# Designing an antibody Fv against L-threonylcarbamoyladenylate synthase

A loop tyrosine, with an aspartate as its neighbor, marks this site on L-threonylcarbamoyladenylate synthase from Saprospiraceae. An N-terminal helix and a stretch of short helices and loops supply most of the surrounding surface. All structures and binding effects described here come from computation, and none has been measured.

Target sequence, possibly a single domain of the enzyme: MNKESLQKIIDQAVNVLHQGGVLLYPADTIWGIGCDALQAEAVKKVYEIKGRNYSKPLIVLVANLEQLFEVVTSVHPRIDTLLHFHERPLTVIYPAVREAYRHLAGPDGTIGVRVVKSGFCHELLETFGKPLVSTSANISGEPSPTKFGTISSEIISQVDYALPAFTEKEMTGTPSVIARYDANGELDFIRFVQ

Starting Fv: VH: QVQLVESGGVVVQPGGSLRLSCAASGFDIGEHYMHWVRQAPGKGLEWVSLIHPETSYIHYSDSVKGRFTISRDNSKNSLYLQMNSLRTEDTALYYCAKVDPFFPPQYTMDAWGQGTLVTVSS VL: QSVLTQPPSASGTPGQRVTISCSGSSAGSDVLFPNWYQHLPGTAPKLLIYSSNQRHSGVPDRFSGSKSGTSASLAISGLQSEDEADYYCAAKDGGGGVVFGGGTKLTVL

Here is the predicted structure of the unmutated complex.
Amino acid sequence: MNKESLQKIIDQAVNVLHQGGVLLYPADTIWGIGCDALQAEAVKKVYEIKGRNYSKPLIVLVANLEQLFEVVTSVHPRIDTLLHFHERPLTVIYPAVREAYRHLAGPDGTIGVRVVKSGFCHELLETFGKPLVSTSANISGEPSPTKFGTISSEIISQVDYALPAFTEKEMTGTPSVIARYDANGELDFIRFVQ
Amino acid sequence: QVQLVESGGVVVQPGGSLRLSCAASGFDIGEHYMHWVRQAPGKGLEWVSLIHPETSYIHYSDSVKGRFTISRDNSKNSLYLQMNSLRTEDTALYYCAKVDPFFPPQYTMDAWGQGTLVTVSS
Amino acid sequence: QSVLTQPPSASGTPGQRVTISCSGSSAGSDVLFPNWYQHLPGTAPKLLIYSSNQRHSGVPDRFSGSKSGTSASLAISGLQSEDEADYYCAAKDGGGGVVFGGGTKLTVL
Repeated sequence: MNKESLQKIIDQAVNVLHQGGVLLYPADTIWGIGCDALQAEAVKKVYEIKGRNYSKPLIVLVANLEQLFEVVTSVHPRIDTLLHFHERPLTVIYPAVREAYRHLAGPDGTIGVRVVKSGFCHELLETFGKPLVSTSANISGEPSPTKFGTISSEIISQVDYALPAFTEKEMTGTPSVIARYDANGELDFIRFVQ
Repeated sequence: QVQLVESGGVVVQPGGSLRLSCAASGFDIGEHYMHWVRQAPGKGLEWVSLIHPETSYIHYSDSVKGRFTISRDNSKNSLYLQMNSLRTEDTALYYCAKVDPFFPPQYTMDAWGQGTLVTVSS
Repeated sequence: QSVLTQPPSASGTPGQRVTISCSGSSAGSDVLFPNWYQHLPGTAPKLLIYSSNQRHSGVPDRFSGSKSGTSASLAISGLQSEDEADYYCAAKDGGGGVVFGGGTKLTVL
């Protein structure tokens, strides 16, 4: 598939996002469902499609540090360094979220954010220019969807745009590493994968 | 050039069965959502069924669920609609339609056939 | 059960602007992403507008689409005699299929 065709898909996806729609799309890790993070009604629809308890927060994808600072109020001094050097996708659970994104915070006021550095998902995020909600494209409690063909037809039928299967080429196929802030304000890695 | 040619429409009695065919050319049917849509005489368009290109996802309107079966044969580049327990209200011109894979995959029907007429009458 | 409501008819004279509405039934927070089709009697339907406001390839720019909540509109500016046709909106229904509006017969006077 050539670059022009991929850009047409991205432009269509961005149009759906701006209109408050829900995507099924290849994240940098696995297939996800998501929406414009600023549109609370779209976020509600993602929860409904996923069958997810509202107390279980979604994560947010951003393209760069500028967008990260739009979502969270403070960033650990080592985050810039970690993002430059880590090879695996990294989700950080941040302790405080900016007011505009409070509807995404968990019960403890925290929010998970991943900076996506490259690939199709990065190009989607760059073109969209705003934070994107993300959760895995499976019914809660079922295995992670690493191939389009394994995604439940129930999810495909409920999203507003399911991106074509061939857009999955650059996915890692495994969940991200997860880090959080410990009681001392330092980073604590709570999920490791090779 | 994309073309869709429906065939198999005939007069049948209520309770009868009929299989419609849609021969596709200019594209690979196995890469597209495909639909059947019908139009009863003097009425508007009514969606009948869809089939997903990759997951075997199939969906039917409530008016035909349990009586109609959509299928495809990628080696013949053809779409089918098996219609059983036919009723007089199934009388319609039946279209097949193709979905553009670069748009919302369930319903952006960018190419249609000319239709095949099914008449259910005693 | 999703329903799309269109006026059964519309009319205008050459050069005028005509608007055809499409209203969805209220079903919570659903967003309407309509396609619009032109259907000339005796021919196959033809895609005009997809994703509420995007023109399909080869459709003149005098055709435009818009939406607000569960309502949508097709506008035809600079009306021409060849625009006389039936017009249908369509959208994803809540059950994973597709729903069409009842259609609008446009007459060019």

Antibody residues are labeled VH or VL and numbered sequentially along each chain. Residues without a chain label belong to the target. Each variant is built on the current lead, the best design up to that point, and compared with it.

## 1. VH Phe102→Gly and VL Leu32→Arg

In the starting design, VH Phe102 in CDR-H3 rests against target Met1, Ser5, Ile9 and Phe166 and makes a backbone hydrogen bond to Tyr161. VL Leu32 in CDR-L1 has no consistent contact. What follows from removing the ring and adding a positive charge?

Computed binding goes up sharply, and both edits are carried forward. VL Arg32 forms a salt bridge with Asp160, while VH Gly102 only grazes the target. VH Pro101 now hydrogen-bonds through its backbone to Tyr161 and lies against Pro164, and VH Tyr57 bonds to the Ile151 backbone. Charge pairing and a resettled CDR-H3 may both help, but their shares cannot be separated.

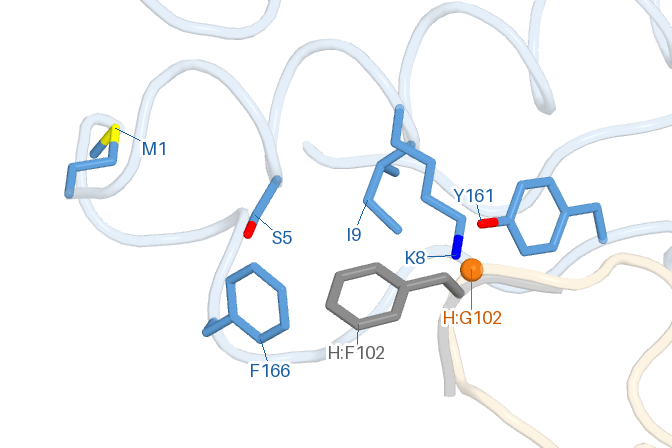
VH Phe102→Gly near target Met1, Ser5, Lys8, Ile9, Tyr161 and Phe166, with the old side chain gray, the new one orange and target residues blue. Dashes in these pictures mark polar contacts in a single prediction; the description keeps to bonds found in a majority of the models.

## 2. VH Pro101→Val

How does valine compare with the proline that meets Tyr161 and Pro164?

The edit is predicted to be deleterious. Valine reaches Ile9 and Phe166 instead, and the backbone bond to Tyr161 passes to VH Phe103. In CDR-H2, VH Thr55 loses Phe148 and Gly149, and VH Tyr57 loses Ile156. Proline's restricted backbone probably holds CDR-H3 in a shape that lets the neighboring loop seat well.

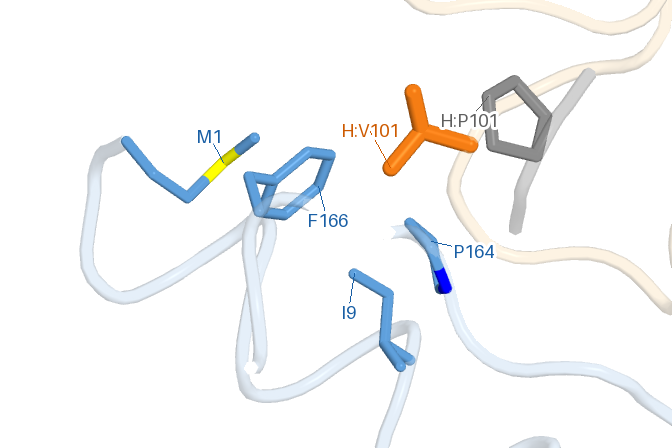
VH Pro101→Val with target Met1, Ile9, Pro164 and Phe166.

## 3. VH Pro105→Glu and VL Tyr50→Arg

VH Pro105 brushes target Asp160, and the framework residue VL Tyr50 both lies against Gln12 and hydrogen-bonds to it. What happens when both become charged?

The variant comes out far behind in the prediction. It has no reliable modelled pose, so its contacts cannot be read. Glutamate might be repelled by Asp160, and arginine lacks the ring that covers Gln12, but either edit could be responsible.

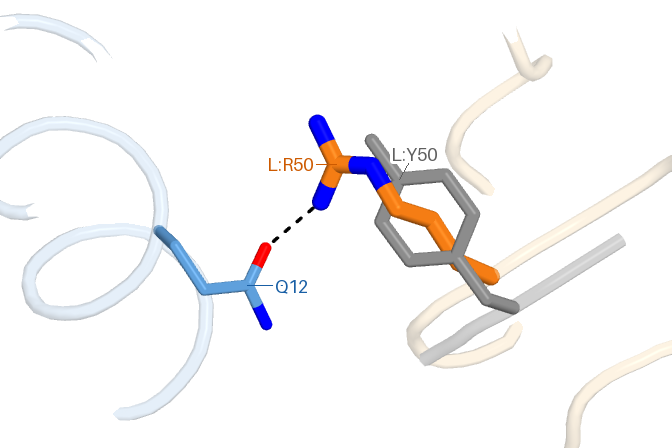
VL Tyr50→Arg with target Gln12.

## 4. VH Thr55→Leu and VL Phe33→Tyr

VH Thr55 sits against Phe148 and Gly149, while VL Phe33 nestles among Val16, Gln19, Gly21 and Asp160. What is the effect of enlarging both?

The pair is computed to be strongly unfavorable, and the complex cannot be modelled with confidence. Both positions lie beside target glycines, where close approach may leave little room for a longer side chain or an added hydroxyl. Neither edit is isolated here.

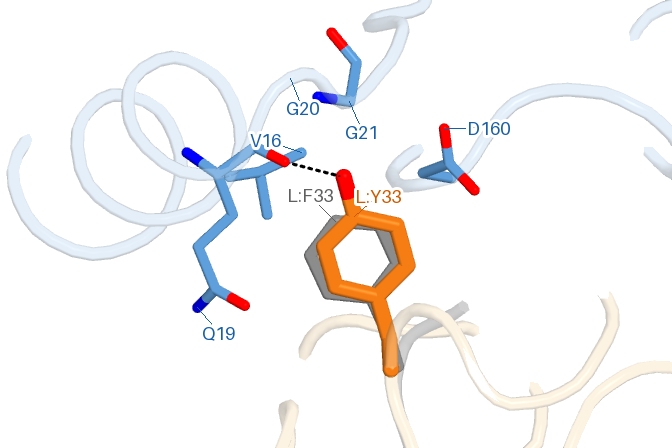
VL Phe33→Tyr with target Val16, Gln19, Gly20, Gly21 and Asp160.

## 5. VH Thr55→Ser

Serine keeps threonine's hydroxyl and drops its methyl group. How does that play out beside Phe148 and Gly149?

Computed binding goes down steeply. Serine makes no lasting contact, VH His52 moves from Ile156 to Phe148, and VH Tyr57 loses its bond to the Ile151 backbone. Threonine's compact, branched shape seems to help position CDR-H2, which would also fit the result with leucine.

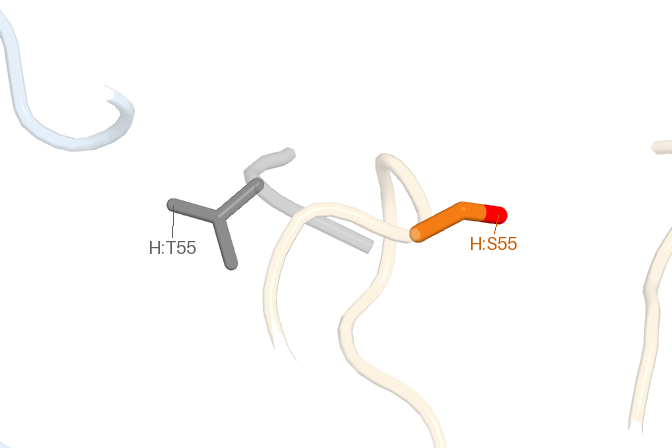
VH Thr55→Ser, with the old binder superimposed on the new pose and no target residue near enough to draw.

## 6. VH Thr55→Ser and VL Arg32→His

What if the same serine, replacing the threonine at Phe148 and Gly149, is combined with histidine in place of the arginine paired with Asp160?

This variant is predicted to be highly deleterious, with no dependable pose. Histidine is shorter than arginine and mostly uncharged at neutral pH, so it is a poor candidate for that salt bridge. Serine alone already carries a large predicted penalty, however, so histidine's contribution is unknown.

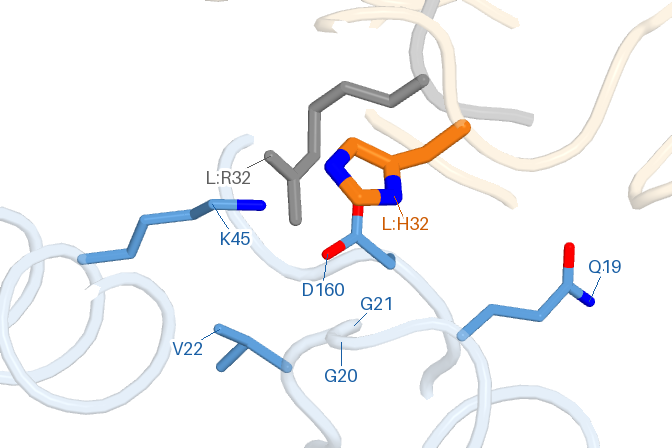
VL Arg32→His with target Gln19, Gly20, Gly21, Val22, Lys45 and Asp160.

## 7. VL Arg32→Asp and VL Tyr50→Gln

One edit reverses the charge facing Asp160, and the other puts an amide in place of the ring that bonds to Gln12. How does the combination fare?

It falls far behind in the prediction, and its placement on the target is uncertain. Repulsion between the aspartates is a plausible cause, as is the loss of aromatic packing. The result does not distinguish them.

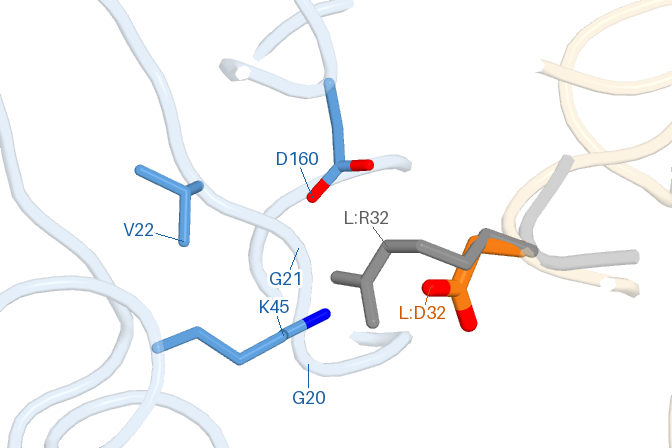
VL Arg32→Asp with target Gly20, Gly21, Val22, Lys45 and Asp160.

## 8. VH Glu54→Asp and VL Tyr50→Phe

VH Glu54 lies along Phe148 and Ala165, and VL Tyr50 hydrogen-bonds to Gln12. What comes of shortening the acid and removing the tyrosine's hydroxyl?

These edits are computed to be unfavorable. Aspartate only skims Ala165, and phenylalanine still covers Gln12 but loses the hydrogen bond. VH Tyr57 also lets go of Ile151 and Ile156. Each edit gives up an interaction, so both may contribute.

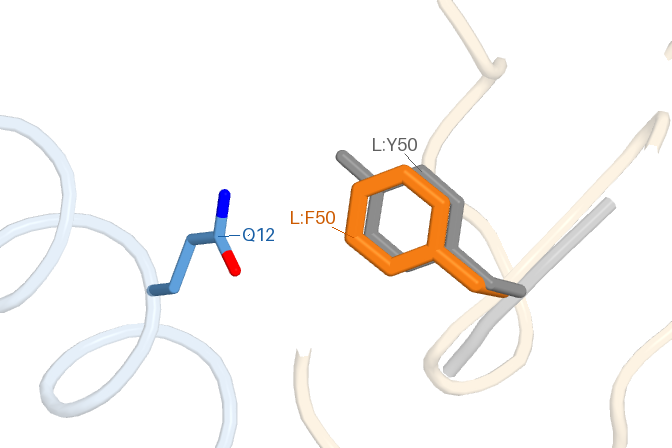
VL Tyr50→Phe with target Gln12.

## 9. VH Gln106→Thr and VH Tyr107→Leu

VH Gln106 hydrogen-bonds to the Ile156 backbone and leans on Tyr161, whereas VH Tyr107 has no regular contact. What do smaller residues do at these CDR-H3 positions?

The pair is predicted to be beneficial, and this variant becomes the current lead. VH Thr106 forms a backbone-to-backbone hydrogen bond with Asp160 and also bonds to the Ala162 backbone. Some contacts lapse, including VH Thr55 with Phe148 and VH Tyr57 with Ile151. A closer main-chain fit may outweigh those losses, although VH Leu107, still off the target, could help indirectly.

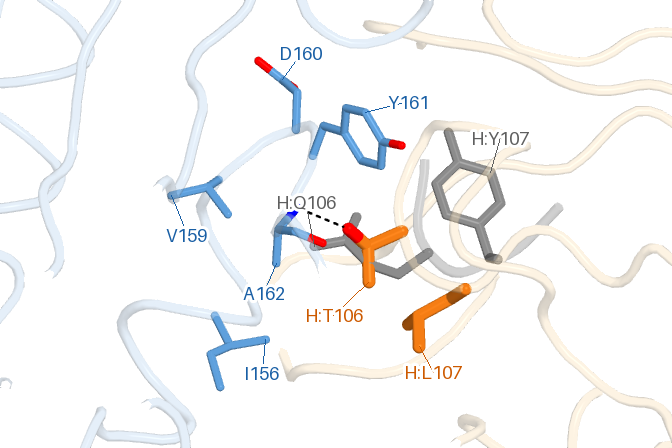
VH Gln106→Thr and VH Tyr107→Leu with target Ile156, Val159, Asp160, Tyr161 and Ala162.

## 10. VH Thr106→Phe

How does an aromatic ring serve where threonine bonds to the backbone of Asp160 and Ala162?

Computed binding drops a long way. Phenylalanine makes only glancing contact with Ser157, and the bonds to Asp160 and Ala162 disappear. New contacts elsewhere, including a salt bridge between VH Asp100 and Lys8, do not compensate. The ring is probably too bulky to let the main chains meet.

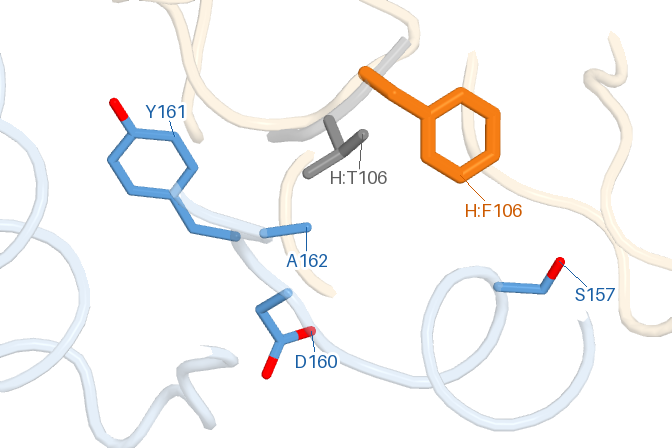
VH Thr106→Phe with target Ser157, Asp160, Tyr161 and Ala162.

## 11. VL His56→Pro

VL His56 in CDR-L2 makes no sustained contact with the target. What does proline do there?

The variant comes out ahead in the prediction and takes over as the current lead. Proline stays clear of the target too, but VH Glu54 regains Phe148 and Ala165, and VH Tyr57 recovers its bond to Ile151. Local stiffening is conceivable, though the contacts do not explain how this edit would act on VH.

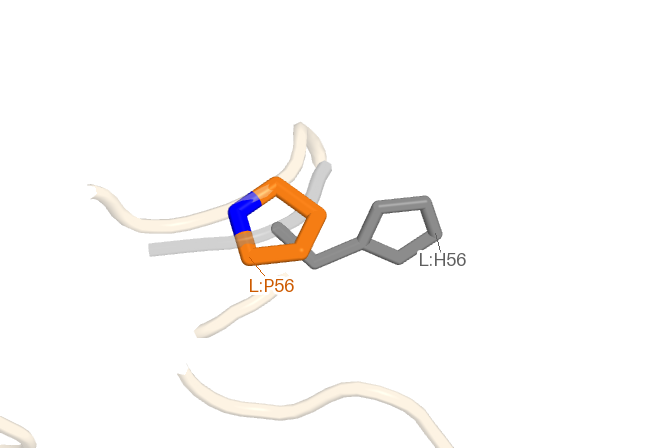
VL His56→Pro, with no target residue close enough to appear.

## 12. VL Arg32→Gln

In the current lead, VL Arg32 rests against Lys45 as well as pairing with Asp160. How does a neutral polar side chain compare?

The edit is computed to be unfavorable. Glutamine scarcely reaches either residue, and VL Lys67 loses a hydrogen bond to Gln19. With arginine changed alone, this is the clearest evidence that its length and positive charge suit the position.

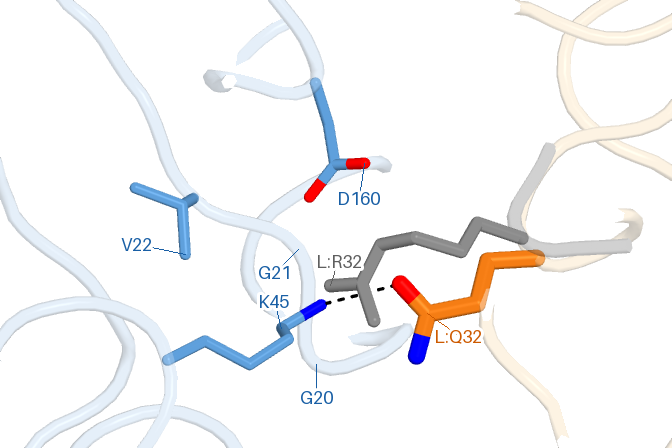
VL Arg32→Gln with target Gly20, Gly21, Val22, Lys45 and Asp160.

## 13. VL Gln54→Leu

VL Gln54 in CDR-L2 lightly touches Gln12 and Asn15. What changes when it becomes hydrophobic?

The edit is predicted to be neutral and is not kept. Leucine makes the same faint contacts, which suggests that this position is too peripheral for the swap to matter.

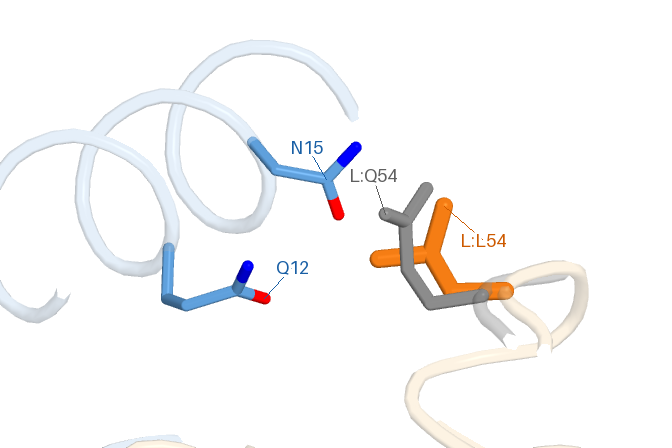
VL Gln54→Leu with target Gln12 and Asn15.

## 14. VH Pro101→Asp and VL Arg32→Ser

What results from putting an acid where proline meets Tyr161 and Pro164, and serine where arginine meets Lys45 and Asp160?

The combination is predicted to be severely deleterious. Aspartate retains proline's contacts, but serine is left just skimming Asp160. CDR-H2 loses contacts with Ile156, Phe148 and Ala165. The missing salt bridge and a less constrained CDR-H3 may both matter, in line with the single edits at these positions.

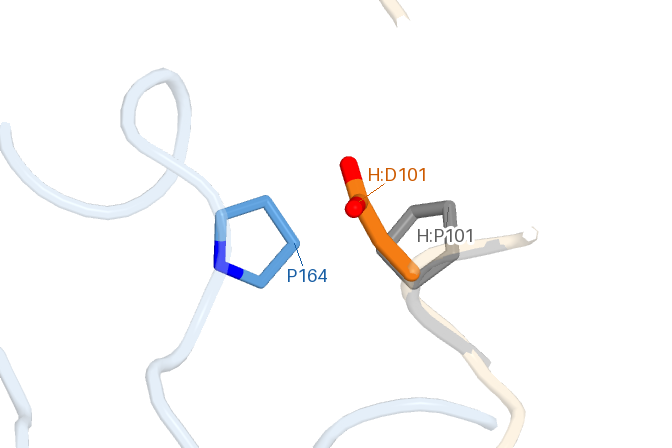
VH Pro101→Asp with target Pro164.

## The resulting design

Variant 11 is the best overall. It carries VH Phe102→Gly, Gln106→Thr and Tyr107→Leu, together with VL Leu32→Arg and His56→Pro. It is predicted to bind far better than the starting Fv, and its interface is modelled with confidence.

Final Fv: VH: QVQLVESGGVVVQPGGSLRLSCAASGFDIGEHYMHWVRQAPGKGLEWVSLIHPETSYIHYSDSVKGRFTISRDNSKNSLYLQMNSLRTEDTALYYCAKVDPGFPPTLTMDAWGQGTLVTVSS VL: QSVLTQPPSASGTPGQRVTISCSGSSAGSDVRFPNWYQHLPGTAPKLLIYSSNQRPSGVPDRFSGSKSGTSASLAISGLQSEDEADYYCAAKDGGGGVVFGGGTKLTVL

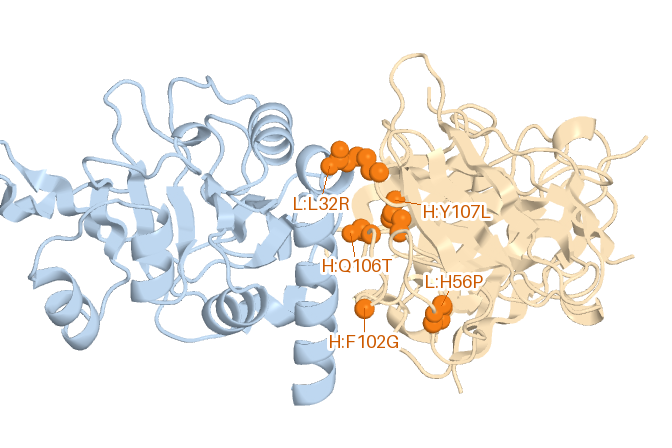
The final complex, with the target pale blue, the binder pale orange and the side chains that differ from the start as orange spheres.

## What this target wants from a binder

The predictions favor close contact with the target loop from Asp160 to Pro164. That means a long, positive side chain at VL 32, a small threonine at VH 106 where the main chains meet, and proline at VH 101. Glycine at VH 102 and leucine at VH 107 accompany predicted gains, though only in paired edits, while proline at VL 56 helps without touching the target.

On one flank, the models favor threonine at VH 55 beside Gly149, with VH Glu54 and VH Tyr57 covering Phe148 and the stretch from Ile151 to Ile156. On the other, they retain VL Tyr50 against Gln12 and VL Phe33 against Val16 and Gln19, although these aromatics are only ever changed alongside another residue.

The predictions argue against removing the positive charge opposite Asp160, placing a bulky ring at VH 106, trimming VH Thr55 or replacing VH Pro101.